Interviewer: The target is an Imm8 family immunity protein from Escherichia: MRLVIKFACVADGVNLRLWEPVDRRTIAEFIYLEIGEKGTKRTDGFTIRVATPQGLKKISTDNGIIAARPLVIMDEYNFHELWKWLECIVSSWLC

The starting minibinder is: LPKRPVKAVLNASPDDDDGELRVRLFIHDRNGNLHVISVPADDAPSAHIERLEQDGDDFRATVRTDDGRVLHFRARVVGDEVEYEVSEN

Structure prediction before any mutation:
Amino acid sequence: MRLVIKFACVADGVNLRLWEPVDRRTIAEFIYLEIGEKGTKRTDGFTIRVATPQGLKKISTDNGIIAARPLVIMDEYNFHELWKWLECIVSSWLC
Amino acid sequence: LPKRPVKAVLNASPDDDDGELRVRLFIHDRNGNLHVISVPADDAPSAHIERLEQDGDDFRATVRTDDGRVLHFRARVVGDEVEYEVSEN
């Protein structure tokens, strides 16, 4: 059994590979993932929040409370680094 | 504290594994959390949103695929969860 990321997007459905923030240092985005066995149609959906320190400051100022679980913090948004981390986590779910 | 408005976005896009179209309803609840309803629309190359209506915490949506199928979404935000039903004509 091999789990793979079958779909990843930001909260409005833009594919994560196609999405770029206005400012890589100031983000706080929900990322939605669909994960399942390679070649099968069944998936499980997961939501995480990815943020930078500057992005967290904007969220707390606007809303006062951050209640995202899990929360992933990056110094600066980079798709390649985020994707490598996501694949690492998903592959470890069988170990 | 004032609650945020409940809102929804519909999106139709392919799965990255097998390329099959899926229709996804993204619902933001009053606490700002994201809920996603995702259903397959196999064999259709694309789809478009004919209707997305909100009445308080209730949502109704209609999506038509290019091969002529119609998907009907009904969803309701109940506390911190979403109850939903999807049907096809």
């Amino acid at each position: 059994m091999r789990l793979v990321i079958k779909f990843a997007c930001v909260a409005d459905g833009v594919n994560l590979r196609l999405w770029e923030p206005v400012d890589r240092r100031t983000i706080a985005e929900f990322i939605y993932l669909e994960i399942g066995e390679k070649g099968t149609k069944r998936t499980d959906g997961f939501t995480i929040r990815v943020a930078t320190p500057q992005g967290l400051k904007k969220i707390s100022t606007d809303n006062g409370i951050i209640a995202a679980r899990p929360l992933v913090i990056m110094d600066e948004y980079n798709f390649h680094e985020l994707w490598k981390w996501l694949e690492c986590i998903v592959s470890s779910w069988l170990c | 504290l004032p609650k945020r408005p409940v809102k929804a976005v519909l999106n139709a896009s392919p799965d990255d594994d097998d390329g099959e179209l899926r229709v996804r309803l993204f619902i933001h609840d009053r606490n700002g959390n994201l809920h996603v309803i995702s259903v397959p629309a196999d064999d259709a190359p694309s789809a478009h949103i004919e209707r997305l209506e909100q009445d308080g915490d209730d949502f109704r949506a209609t999506v038509r695929t290019d091969d002529g199928r119609v998907l009907h979404f009904r969803a309701r935000v109940v506390g911190d969860e979403v109850e939903y039903e999807v049907s096809e004509n």

Designer: Every structure and outcome here is predicted, and none is measured.

Interviewer: The first candidate changes binder Asp15 to Tyr, Asp18 to Asn, Leu34 to Ile and Val36 to Met. In order, the originals touch target Lys6; Lys41, faintly; Ala11, Phe30 and Thr47; and Tyr32. What happens?

Designer: It scores far below the starting design, which stays the parent. No reliable pose emerges, so the cause is unclear.

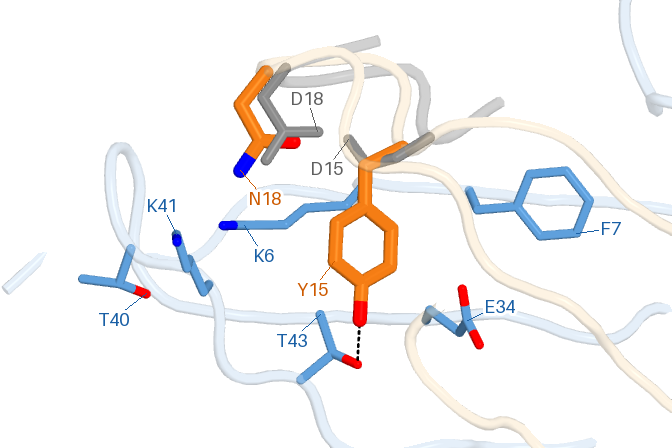
Binder Asp15 to Tyr and Asp18 to Asn, with old side chains gray, new ones orange, and target residues, including Lys6 and Lys41, blue. Only one of the repeated predictions is pictured each time, with dashes for its possible hydrogen bonds; a bond that most other predictions lack is treated as absent in the text.

Interviewer: What about Val9 to Thr, against target Asp12, with Pro45 to Lys, a loop position without lasting contact?

Designer: Predicted affinity is higher, and this becomes the parent. Thr9 still meets target Asp12, perhaps suiting that polar neighbour better. Lys45 makes no lasting contact, but either substitution could be responsible.

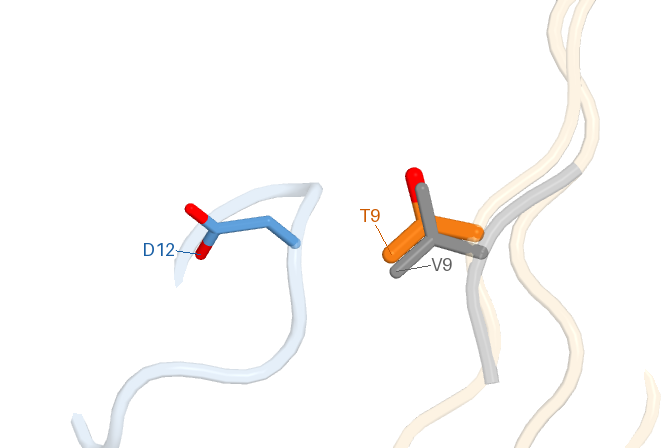
Val9 to Thr beside target Asp12.

Interviewer: And Pro14 to Val with Gly32 to Phe, which graze target Phe7 and Phe30 respectively?

Designer: The pair is expected to hurt. Neither gains packing, and binder Asp17 loses its hydrogen bond to the backbone of target Gly39, which may contribute.

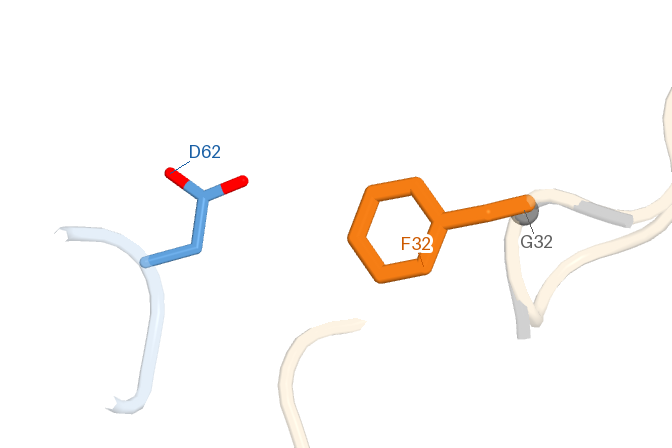
Gly32 to Phe, shown with target Asp62.

Interviewer: Next come Asp17 to Glu and Asn31 to Lys, both in loops. Only Asp17 has steady partners, target Lys6 and Gly39.

Designer: This scores level with the parent and is set aside. Glu17 keeps the salt bridge and hydrogen bond, suggesting that a longer acid fits.

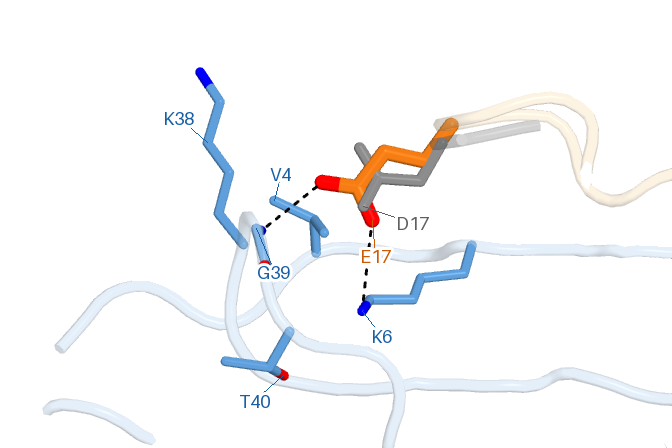
Asp17 to Glu near target Lys6 and Gly39.

Interviewer: Consider Arg4 to Leu, Asn11 to Gln, Asn31 to Arg and Ser38 to Arg. Arg4 lies near target Arg49, Asn11 touches target Gly13, and Ser38 hydrogen-bonds to target Glu34.

Designer: Predicted affinity is much lower. Gln11 adds a hydrogen bond and Arg38 pairs with target Glu34, but binder Arg22 loses its own bridge to that acid. The arginines may compete.

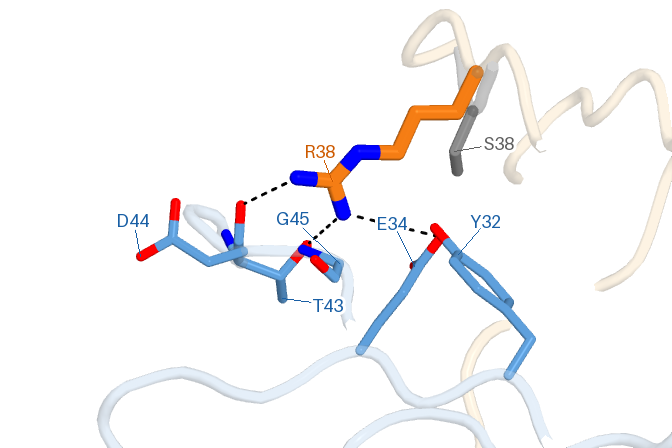
Ser38 to Arg near target Glu34, Thr43 and Asp44.

Interviewer: What of Glu20 to Trp and Phe26 to Pro, in the second strand? Glu20 brushes target Lys41, while Phe26 covers target Cys9, Ala11, Asp12, Gly13 and Tyr32.

Designer: It scores below the parent. Trp20 rests against target Lys41, but Pro26 loses contact and the binder shifts. Proline, lacking an amide hydrogen, probably disturbs the strand.

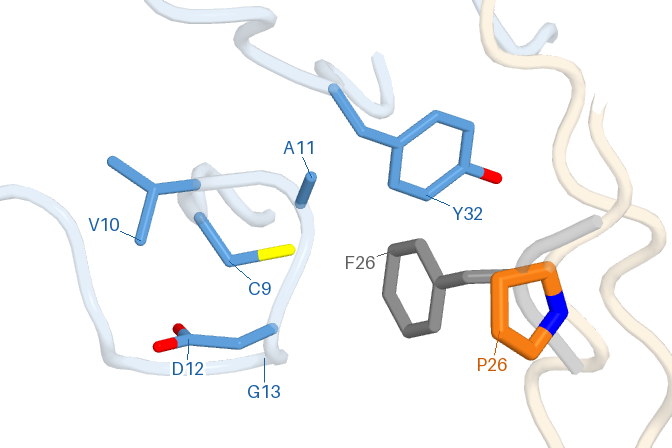
Phe26 to Pro, with target Cys9, Gly13 and Tyr32.

Interviewer: Now Asn11 to Lys, Asp18 to Thr, His28 to Thr and Val70 to Thr. Asn11 meets target Gly13, Asp18 grazes target Lys41, His28 skims target Ala11 and Phe30, and Val70 has no steady partner.

Designer: Together they are expected to help, and all carry forward. Lys11 keeps its contact, Thr18 reaches target Gly39, and binder Asp15 gains a salt bridge to target Lys6. A better seated acidic loop may explain it, though no substitution is isolated.

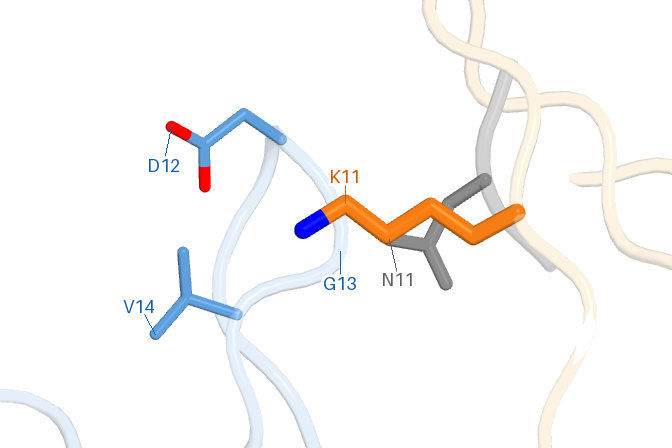
Asn11 to Lys near target Asp12 and Gly13.

Interviewer: Take Glu20 to Ile, Arg24 to Ile, Phe26 to Trp and Ser38 to Leu. Glu20 pairs with target Lys41, Arg24 and Ser38 hold target Glu34, and Phe26 touches target Cys9 and Gly13.

Designer: That falls far below the parent, with no trustworthy pose. Replacing the polar partners of charged residues with hydrocarbon could be costly, as could tryptophan's bulk.

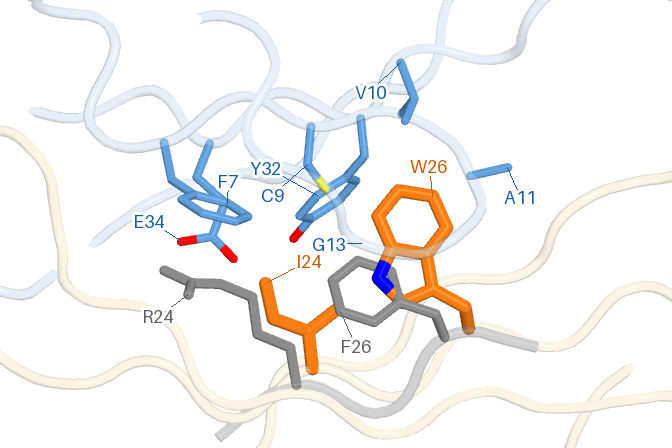
Phe26 to Trp and Arg24 to Ile, with target Phe7, Tyr32 and Glu34.

Interviewer: Suppose three of those positions change differently: Glu20 to Asp, Arg24 to Thr and Phe26 to Leu, plus Ser13 to Tyr, where serine grazes target Phe7.

Designer: Predicted affinity is about unchanged, so the parent stays. Thr24 and Leu26 hardly reach the target, but Tyr13 lies against target Phe7 and hydrogen-bonds to target Glu34, possibly standing in for the arginine.

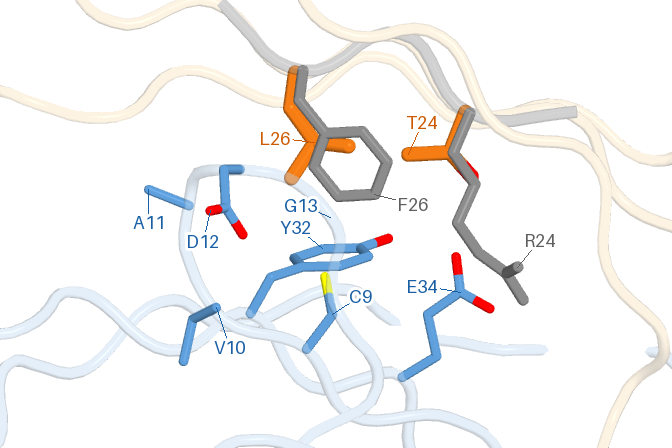
Phe26 to Leu and Arg24 to Thr near target Tyr32 and Glu34.

Interviewer: How about Asp16 to Arg, Asp17 to Glu, Arg24 to Leu and Val36 to Ile? Both aspartates engage target Lys6, Arg24 contacts target Phe7 and Glu34, and Val36 meets target Tyr32.

Designer: These are expected to hurt badly, and the binder cannot be placed with confidence. Arg16 may repel target Lys6, while Leu24 cannot form a salt bridge.

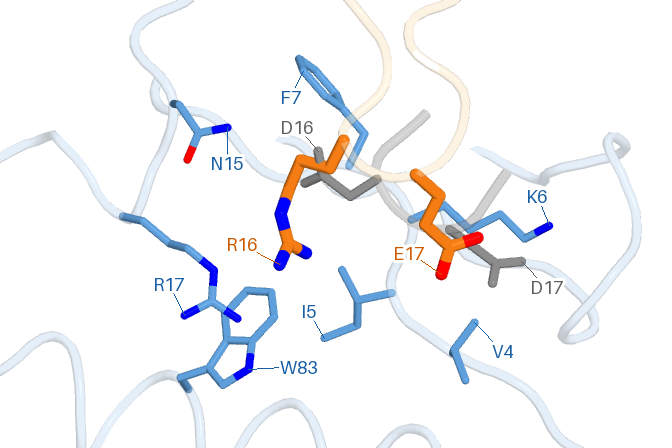
Asp17 to Glu and Asp16 to Arg, with target Lys6 and Arg17.

Interviewer: And Glu20 to Trp with Phe26 to Val? The glutamate bridges to target Lys41, and the phenylalanine touches target Cys9 and Gly13.

Designer: This scores above the parent and replaces it. Trp20 lies against target Thr40 and Lys41, Val26 keeps target Gly13, and binder Lys7 gains a salt bridge to target Asp12. Trp20 also accompanied Pro26, on an earlier parent, so the contrast may reflect valine's preference for strands.

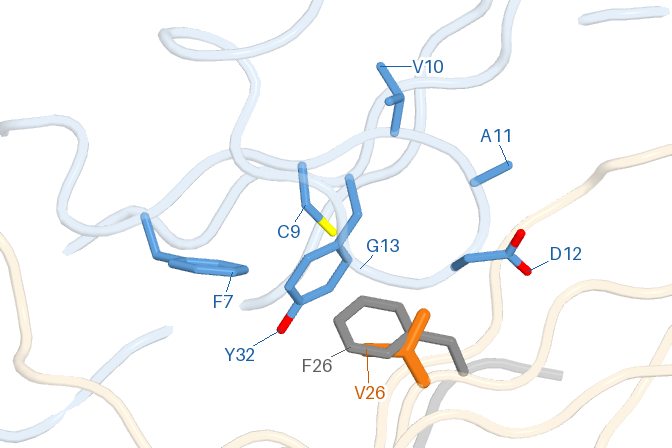
Phe26 to Val near target Cys9 and Gly13.

Interviewer: Next are Ser13 to Glu, Asp17 to Gly, Thr28 to Glu and Asp42 to Arg. Ser13 skims target Phe7, Asp17 bridges target Lys6 and Lys38, Thr28 bonds to the backbone of target Asp12, and Asp42 pairs with target Lys41.

Designer: Predicted affinity drops. Gly17 loses its partners, Glu28 sits near the like-charged target Asp12, and Arg42 has only a backbone hydrogen bond to target Lys41. Poorer charge matching is the likely cause.

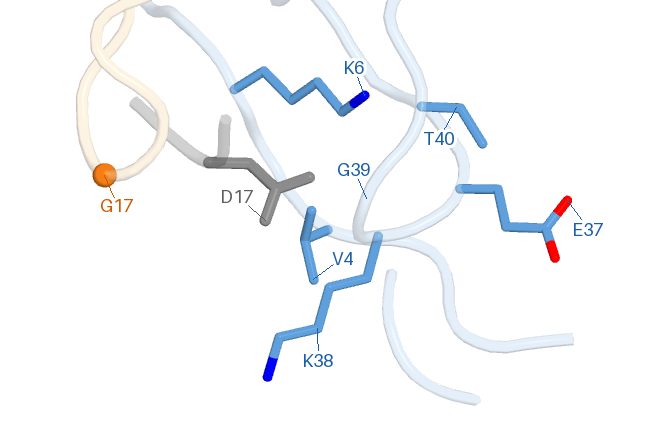
Asp17 to Gly, with target Lys6, Lys38 and Gly39.

Interviewer: What about Arg4 to Glu and Arg24 to Lys? Arg4 brushes target Ala11, and Arg24 holds target Phe7 and Glu34.

Designer: It comes in below the parent. Lys24 keeps both partners, but Glu4 has none, and binder Lys7 and Thr28 lose contacts around target Asp12. That loosening may matter, though either substitution could cause it.

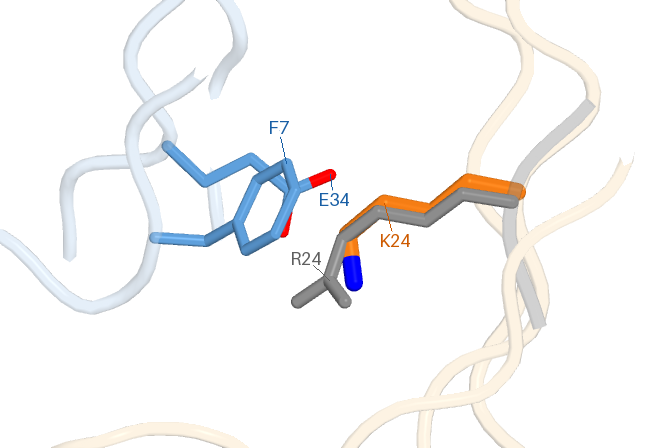
Arg24 to Lys beside target Phe7 and Glu34.

Interviewer: Then Ser13 to Asp, close to target Phe7, and Asp42 to Glu, paired with target Lys41?

Designer: The candidate roughly ties the parent and is not kept. Glu42 preserves the bridge, and Asp13 touches target Phe7. Elsewhere, salt bridges gained and lost may offset each other.

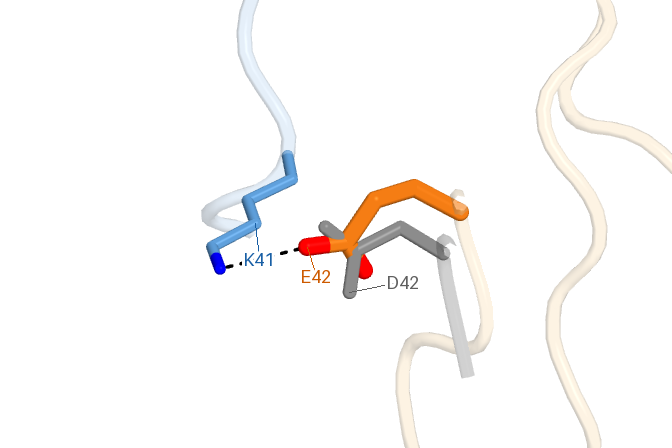
Asp42 to Glu beside target Lys41.

Interviewer: How do Val26 to Ile and Val36 to Ser fare? These valines touch target Gly13 and Tyr32 respectively.

Designer: They lower predicted affinity. Ile26 adds target Phe7 and Ser36 still meets target Tyr32, but binder Lys7 and Thr28 lose packing. Serine may be a poorer partner for the aromatic ring.

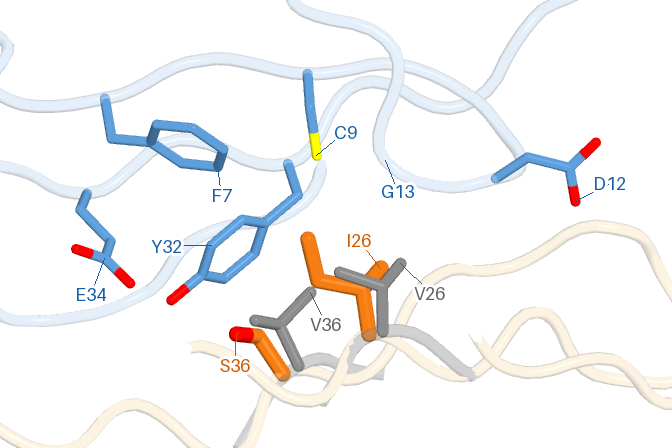
Val26 to Ile and Val36 to Ser near target Phe7, Gly13 and Tyr32.

Interviewer: And Lys7 to Glu with Val36 to Leu? The lysine pairs with target Asp12, and the valine rests on target Tyr32.

Designer: This scores below the parent. Leu36 extends to target Phe7 and Cys9, but Glu7 faces target Asp12, and repulsion plausibly outweighs the added packing.

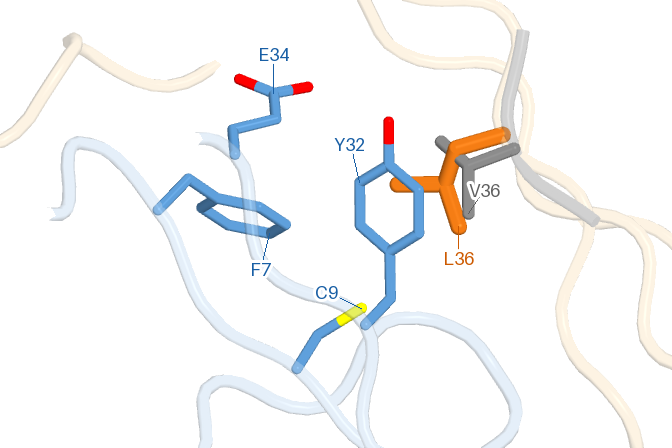
Val36 to Leu near target Phe7, Cys9 and Tyr32.

Interviewer: What about Asp17 to Leu and Ser38 to His? Asp17 bridges target Lys6 and Lys38, and Ser38 bonds to target Glu34.

Designer: Predicted affinity is far lower. His38 keeps the hydrogen bond, while Leu17 only touches target Gly39 and Thr40. The lost salt bridges probably matter, though histidine's size may contribute.

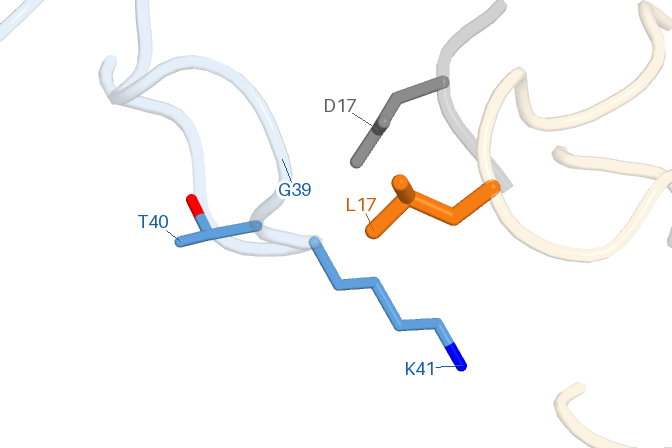
Asp17 to Leu near target Gly39 and Thr40, with the old binder overlaid on the new pose.

Interviewer: Which design is best overall?

Designer: The one carrying Val9 to Thr, Asn11 to Lys, Asp18 to Thr, Glu20 to Trp, Phe26 to Val, His28 to Thr, Pro45 to Lys and Val70 to Thr. It scores far above the start, with a confidently predicted interface: LPKRPVKATLKASPDDDTGWLRVRLVITDRNGNLHVISVPADDAKSAHIERLEQDGDDFRATVRTDDGRTLHFRARVVGDEVEYEVSEN

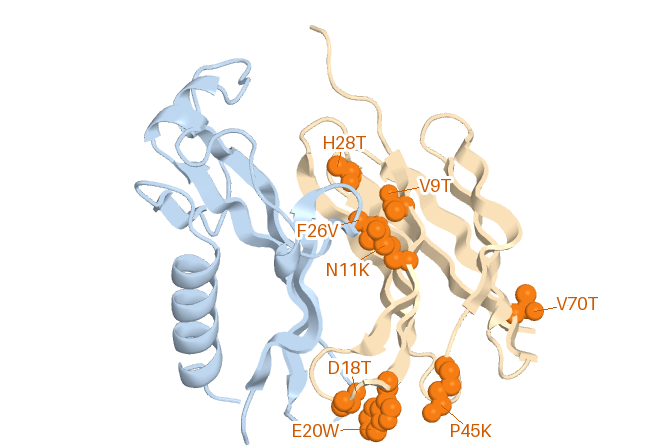
The final complex, with the target pale blue, the binder pale orange and the changed side chains as orange spheres.

Interviewer: What does this target want from a binder?

Designer: The predictions favor matched charges. Binder acids at 15 and 17 meet target Lys6, with 17 also reaching target Lys38, and an acid at 42 meets target Lys41. Binder Asp16 pairs its backbone with that of target Lys6. Binder Lys7 faces target Asp12, while binder Arg22, Arg24 and a small, polar Ser38 surround target Glu34.

For packing, they favor binder Trp20 against target Thr40 and Lys41, and modest hydrophobic side chains at binder 26, 34 and 36 over the patch around target Cys9, Gly13 and Tyr32. They disfavor removing the acid at binder 17, placing acids at 7 or 28, proline at 26 and bulk at 38. Because substitutions come in groups, each preference remains an inference.